Biochemist: The target is a UPF0223 family protein from Bacillaceae: MSDQVYFPISQNWSTEEVIDVVQFFEVVHQAYMKGASREEIMSAYRAFQQVVPSKSEEKQHFKEYEKQSGEIPFYVVRNAKQAKAGAIIRMN

The starting nanobody, numbered sequentially like the target: EVQLQASGGGLVQAGGSLRLSCAASRSIPNIILAGWYRQAPGKQRELVASILSSGVKLYPDSVKGRFAISRDNAENTVYLQMNSLKPEDTAVYYCNTYDSNSNEFWGQGTQVTVSS

A model of the two together, with the target as the first chain:
Amino acid sequence: MSDQVYFPISQNWSTEEVIDVVQFFEVVHQAYMKGASREEIMSAYRAFQQVVPSKSEEKQHFKEYEKQSGEIPFYVVRNAKQAKAGAIIRMN
Amino acid sequence: EVQLQASGGGLVQAGGSLRLSCAASRSIPNIILAGWYRQAPGKQRELVASILSSGVKLYPDSVKGRFAISRDNAENTVYLQMNSLKPEDTAVYYCNTYDSNSNEFWGQGTQVTVSS
């Protein structure tokens, strides 16, 4: 069995839609590195949701990202939702 | 001004392999995405591989298990290893990068032709 890490992307996504998905995961990565503001995280998450509105697909993407990166997008979004305006979310 | 140079294309028999390279003329700060697209005559350009700043790699189902993207930051170069090539992979392949300020940089295409 191939254990190659796989993050499915839709062949139907426009370049802008791919970028919106990628920018969300970039913000997740920043939260694990130097931190990201609550507002940055929530704005990127909303843009991601417009491209990936299905919760089941969202969960698949989050799991594949976690498998490759060791970073957990769900916790980043949860922490941002629970934080006060202007807070910096730092996961490490 | 940043310029991307794509190379490594050519003619190969089905089942063969090629490695594409995309070299930047200098380091591009704040890159969030580097990737490879392809376009066959009469078709829309399609994404075939991307690598994120985190190192996460993305592939569509059509190339899963056959293509592998990688990046060498010291050389400002992104590679696409293409294995088990099929005639359907015949296309012009383009590399691009995208930075955090929404600037896109595209290389010129390199032709890949897979004979049956």
């Amino acid at each position: 069995m191939s254990d190659q890490v796989y993050f499915p992307i839709s062949q139907n996504w426009s370049t802008e839609e791919v970028i919106d998905v990628v920018q969300f995961f970039e913000v997740v990565h920043q939260a694990y590195m130097k931190g990201a503001s609550r507002e940055e995280i929530m704005s990127a998450y909303r843009a991601f949701q417009q491209v990936v509105p299905s919760k089941s697909e969202e969960k698949q993407h989050f799991k594949e990202y976690e498998k490759q990166s060791g970073e957990i997008p769900f916790y980043v979004v949860r922490n941002a939702k629970q934080a006060k305006a202007g807070a910096i979310i730092r996961m490490n | 001004e940043v310029q991307l140079q794509a190379s490594g294309g050519g003619l190969v028999q089905a089942g063969g392999s090629l490695r594409l390279s995309c070299a930047a003329s200098r380091s591009i700060p704040n890159i969030i995405l580097a990737g490879w697209y392809r376009q066959a005559p009469g078709k829309q350009r399609e994404l075939v591989a991307s690598i994120l700043s985190s190192g996460v790699k993305l592939y569509p189902d059509s190339v899963k298990g056959r293509f592998a993207i990688s990046r060498d930051n010291a050389e400002n170069t992104v590679y696409l290893q293409m294995n088990s090539l099929k005639p359907e992979d015949t296309a012009v392949y383009y590399c691009n990068t995208y930075d955090s300020n929404s600037n896109e940089f595209w290389g010129q295409g390199t032709q890949v032709t897979v004979s049956s």

Structural biologist: All structures and outcomes here are computed predictions, with no binding measured.

Biochemist: What does the first round, S102N in the binder's CDR3, do?

Structural biologist: S102 has no lasting contact with the target. Predicted binding is essentially unchanged, so the parent stays. N102 hydrogen-bonds to target Q23, but an exposed bond may gain little over bonding to water.

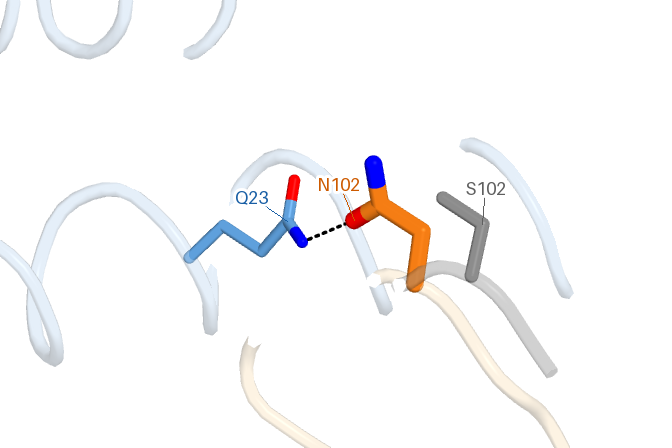
S102N near target Q23, with the old side chain gray, the new one orange and target residues blue. Here and below, any dashes link polar atoms that lie close in one sampled model; a bond that most other predictions lack is treated as absent in the text.

Biochemist: What about L33W with S53K?

Structural biologist: L33, in CDR1, rests against target V22, and S53, in CDR2, hydrogen-bonds to target E26. Predicted binding is weaker, and the pair is dropped. The model cannot place this variant reliably, but either larger side chain might crowd the target's helix.

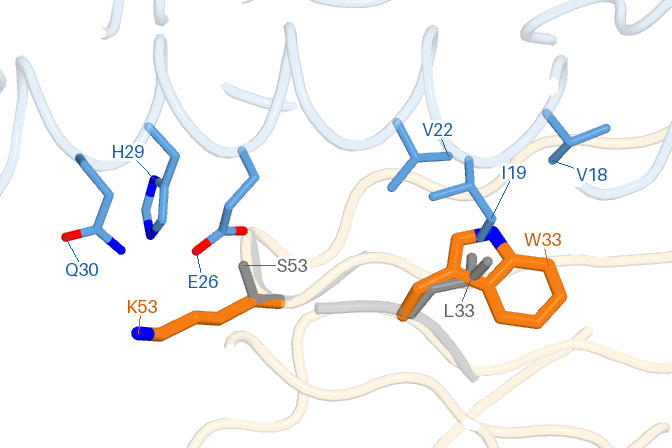
L33W and S53K laid onto the parent's pose, with target V22 and E26.

Biochemist: And L33Q with K57T?

Structural biologist: L33 touches target V22, while K57, in CDR2, bonds through its backbone to target Q68. This variant ranks higher and becomes the parent. Q33 still meets V22, T57 adds a side-chain hydrogen bond to Q68, and binder E104 now touches target I19. Threonine's short, hydroxyl-bearing side chain plausibly helps, though neither mutation is tested alone.

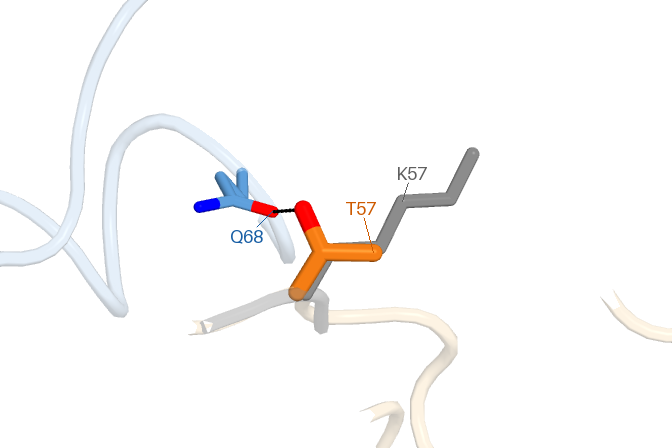
K57T beside target Q68.

Biochemist: How do I32N and S53F fare?

Structural biologist: I32, in CDR1, lies against target V22, Q23 and E26, and S53 bonds to E26. The predicted effect is strongly negative, so both are discarded. No dependable arrangement emerges. Asparagine offers less nonpolar surface and phenylalanine cannot replace the hydroxyl's bond, so either could be responsible.

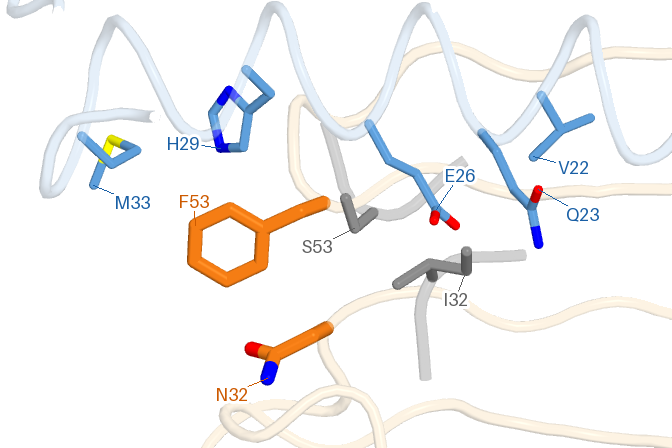
I32N and S53F with target V22, Q23 and E26.

Biochemist: Next, S53G with L58N?

Structural biologist: S53 bonds to target E26, and L58, in CDR2, nestles against F7 and I9 on a target loop. This is expected to be a much weaker binder, and the parent stands. Its placement is uncertain. I suspect the cost lies in losing the hydroxyl, putting an amide against hydrophobic residues, or both.

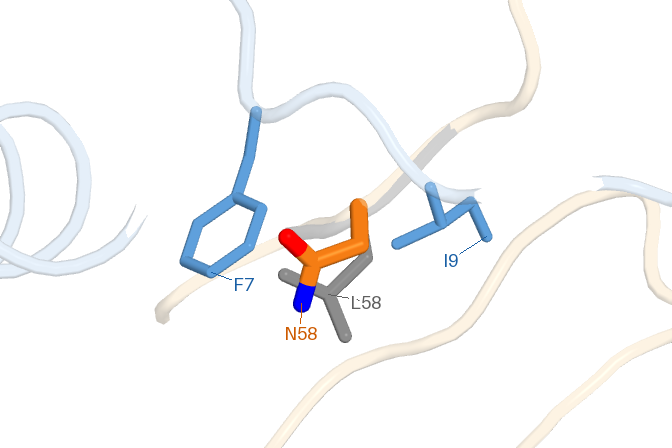
L58N laid onto the parent's pose, with target F7 and I9.

Biochemist: What happens with L52F and V56A, both in CDR2?

Structural biologist: L52 contacts target V22, and V56 sits among target F7, Y65, Q68 and S69. The pair ranks far lower and is rejected. There is no trustworthy pose to inspect, but phenylalanine may overfill one space while alanine underfills the other.

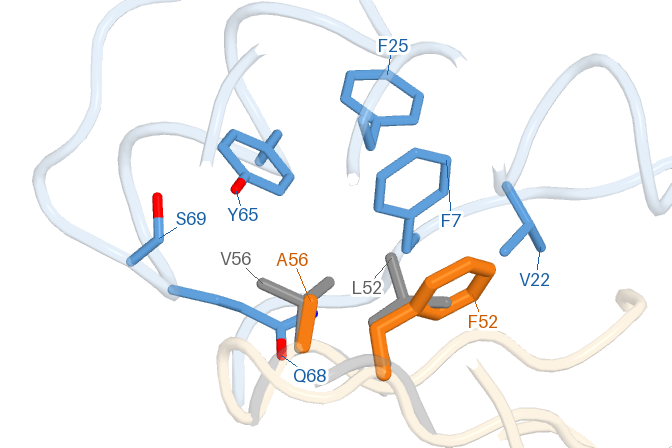
L52F and V56A laid onto the parent's pose, with target V22, Y65 and Q68.

Biochemist: And S50M with L52W?

Structural biologist: S50, also in CDR2, makes no consistent target contact, while L52 leans on target V22. Predicted binding is greatly reduced, so neither is kept. The model finds no convincing fit. Both aromatic replacements at 52 are compatible with a tight space, though each comes with another mutation.

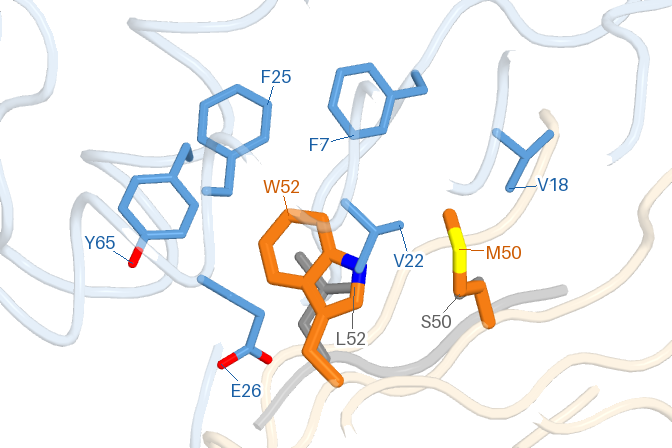
S50M and L52W with target V18, V22 and F25.

Biochemist: What does E104N do in CDR3?

Structural biologist: E104 lies against target I19. Predicted binding is stronger, making this the new parent. N104 only grazes target T15 and I19, so extra contact hardly explains it. A shorter, neutral side chain may be easier to accommodate beside hydrophobic I19.

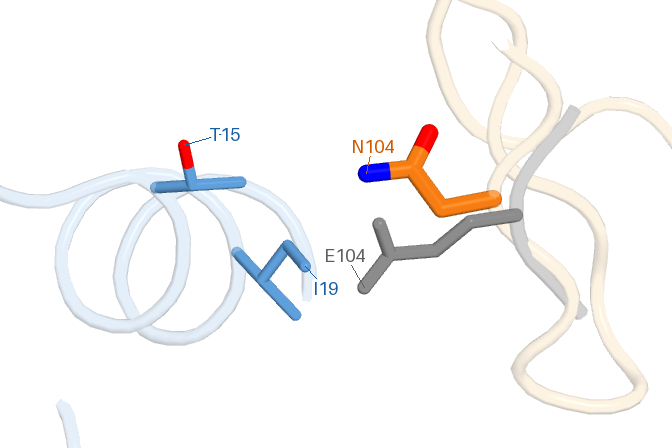
E104N with target T15 and I19.

Biochemist: How about S53K with G55Q?

Structural biologist: S53 bonds to target E26, and G55, in CDR2, just brushes target Q68. Predicted binding is far weaker, and we keep the parent. The binder's position is unresolved. Lysine could pair with glutamate in principle but may be too long here, and the loop may need glycine's flexibility.

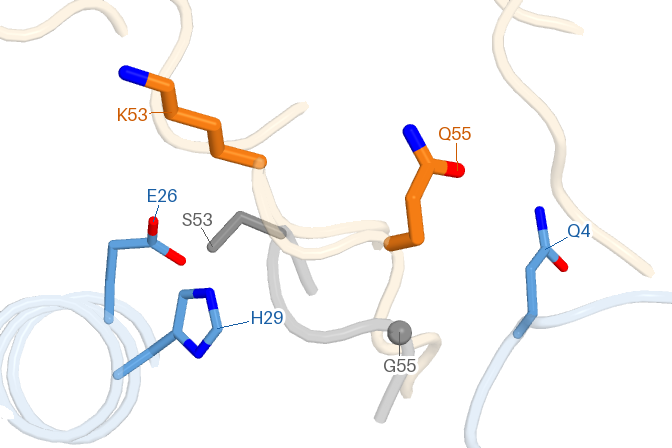
S53K and G55Q with target E26 and H29.

Biochemist: Then Q33F with V56S?

Structural biologist: Q33 touches target V22, and V56 fits against target Y65, Q68 and S69. The variant ranks much lower and is set aside. With no reliable structure, I can only suggest that the ring crowds V22 or that serine gives up useful nonpolar contact.

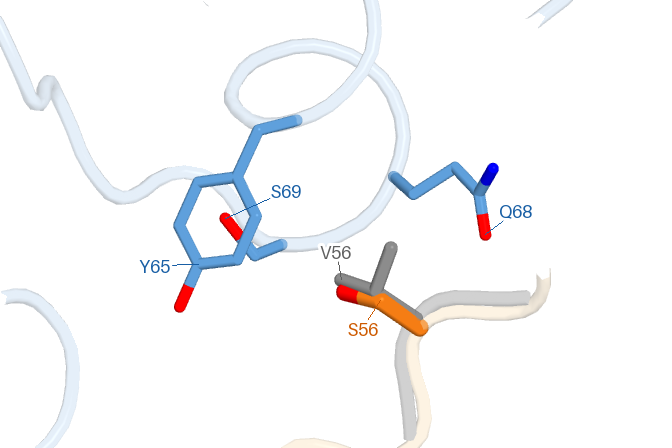
V56S laid onto the parent's pose, with target Y65, Q68 and S69.

Biochemist: What comes of S54N with N104K?

Structural biologist: S54, in CDR2, touches target H29, and N104 skims target T15 and I19. The predicted effect is negative, so the parent remains. N54 keeps the H29 contact and adds a hydrogen bond to target Y65, while K104 lies against I19. A long, charged side chain beside I19 may outweigh that bond.

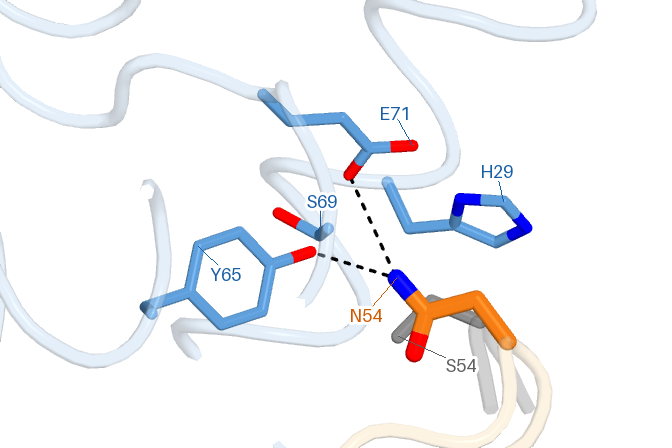
S54N with target H29 and Y65.

Biochemist: And T57R with L58F?

Structural biologist: T57 bonds to target Q68 through backbone and side chain, and L58 contacts target F7. Predicted binding is about the same, and the parent is retained. R57 keeps only the backbone bond, while F58 meets target I9 and F25 instead. A loss and a gain may cancel, or both may be tolerated.

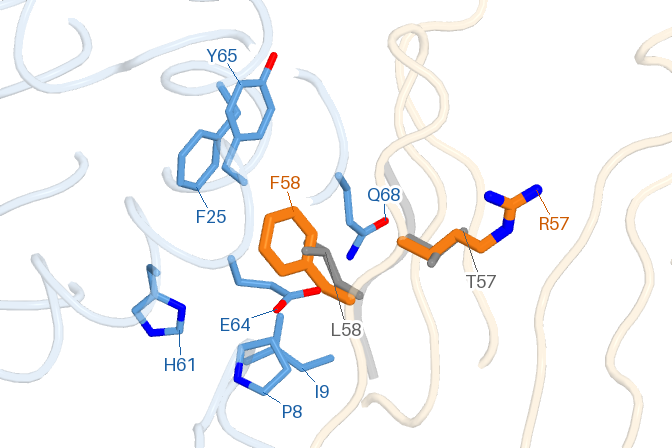
T57R and L58F with target I9, F25 and Q68.

Biochemist: What about G55V with V56S?

Structural biologist: G55 lightly touches target Q68, and V56 contacts target Y65, Q68 and S69. A much weaker binder is expected, so the pair is dropped. The model settles on no clear complex. Branched valine may strain the turn at 55, and position 56 again loses nonpolar bulk.

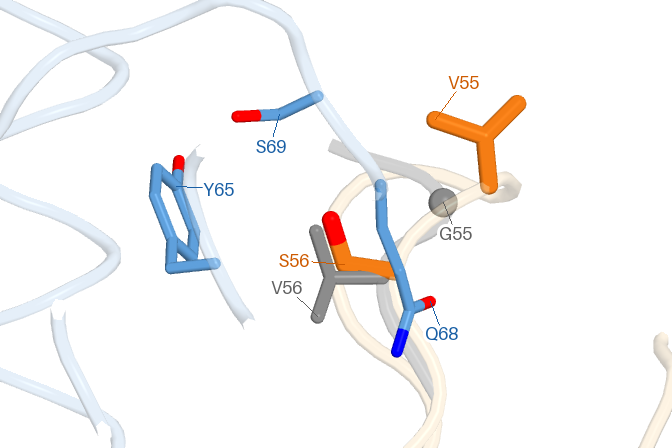
G55V and V56S laid onto the parent's pose, with target Y65, Q68 and S69.

Biochemist: How does A34S with S54N do?

Structural biologist: A34, in CDR1, has no stable target contact, and S54 touches target H29. Predicted binding is improved, and both are carried forward. S34 stays off the target, while N54 retains H29 and bonds to target Y65. Binder P60 and S62 lose contact with target Q11. Asparagine's longer reach may help, which would implicate K104 in the earlier pairing, but S34 could contribute indirectly.

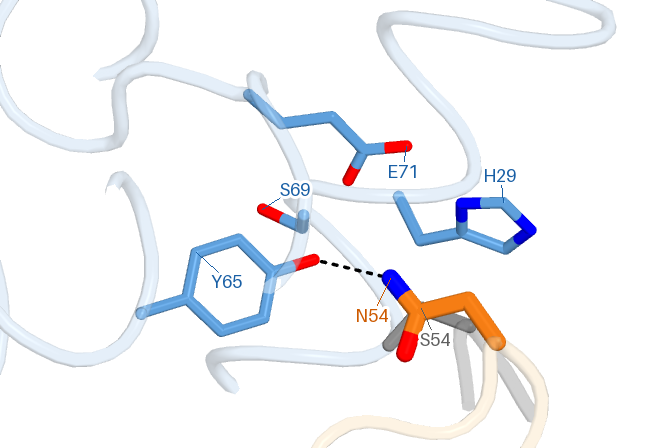
S54N beside target H29 and Y65.

Biochemist: And I32Y with Q33K?

Structural biologist: I32 rests against target E26, and Q33 against target V22. The predicted effect is large and negative, leaving the parent in place. The pose is too uncertain to read. Tyrosine may be too bulky, or lysine's charge may sit poorly beside valine.

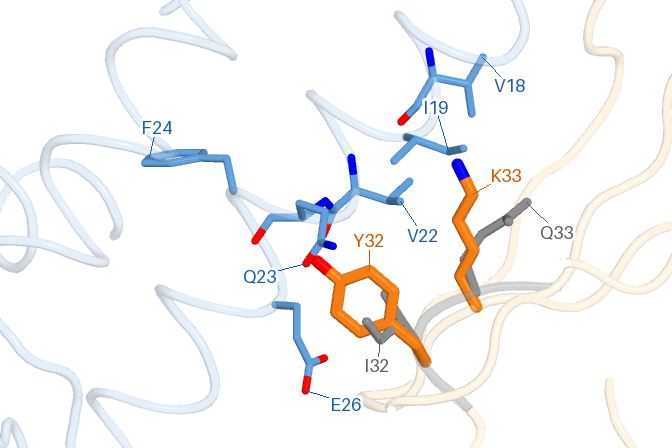
I32Y and Q33K with target V22 and E26.

Biochemist: What does Y98N do in CDR3?

Structural biologist: Y98 lies across target I19 and Q23 and hydrogen-bonds to Q23. The variant ranks far lower and is not kept. N98 still touches I19 but loses Q23, and new contacts from the binder's framework to target I9 and Q11 do not compensate. Tyrosine's broad ring and distant hydroxyl probably supply coverage and reach that asparagine lacks.

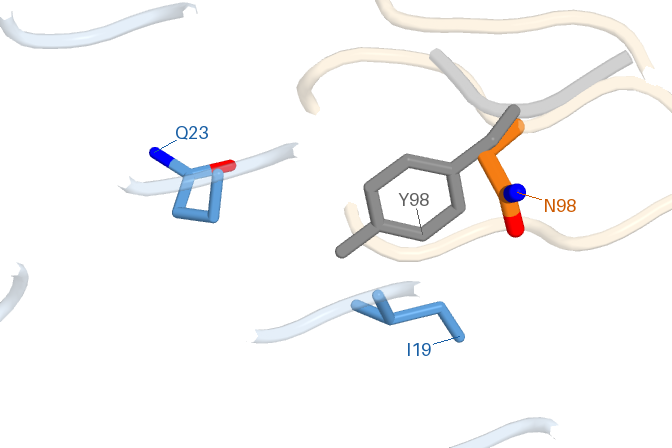
Y98N with target I19 and Q23.

Biochemist: Which design is best overall?

Structural biologist: The one carrying L33Q, A34S, S54N, K57T and E104N. It ranks far higher than the start, and its interface is predicted with confidence.

Its sequence is: EVQLQASGGGLVQAGGSLRLSCAASRSIPNIIQSGWYRQAPGKQRELVASILSNGVTLYPDSVKGRFAISRDNAENTVYLQMNSLKPEDTAVYYCNTYDSNSNNFWGQGTQVTVSS

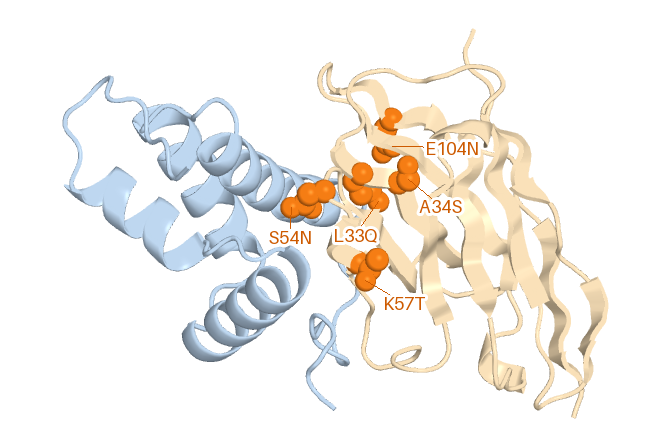
The final complex, with the target pale blue, the binder pale orange and the side chains that differ from the start as orange spheres.

Biochemist: So what does this target want from a binder?

Structural biologist: The predictions favor hydrophobic cover for its helix, with well-placed polar groups around it. Binder Y37 and L47 cover target V18, L52 covers V22 and F25, and Y98 spans I19 and Q23. Binder I32 and Q33 lie against target E26 and V22. In CDR2, they favor a small hydroxyl at 53 for target E26, asparagine at 54 for H29 and Y65, glycine at 55, valine at 56 against Y65, Q68 and S69, threonine at 57 for Q68, and a hydrophobic residue at 58 for the loop around F7.

They disfavor aromatic bulk at binder positions 32, 33 and 52, replacing S53 or G55, shrinking V56 or Y98, and a long, charged residue at 104. Only the preferences at 98 and 104 have support from single mutations, so the rest are more tentative.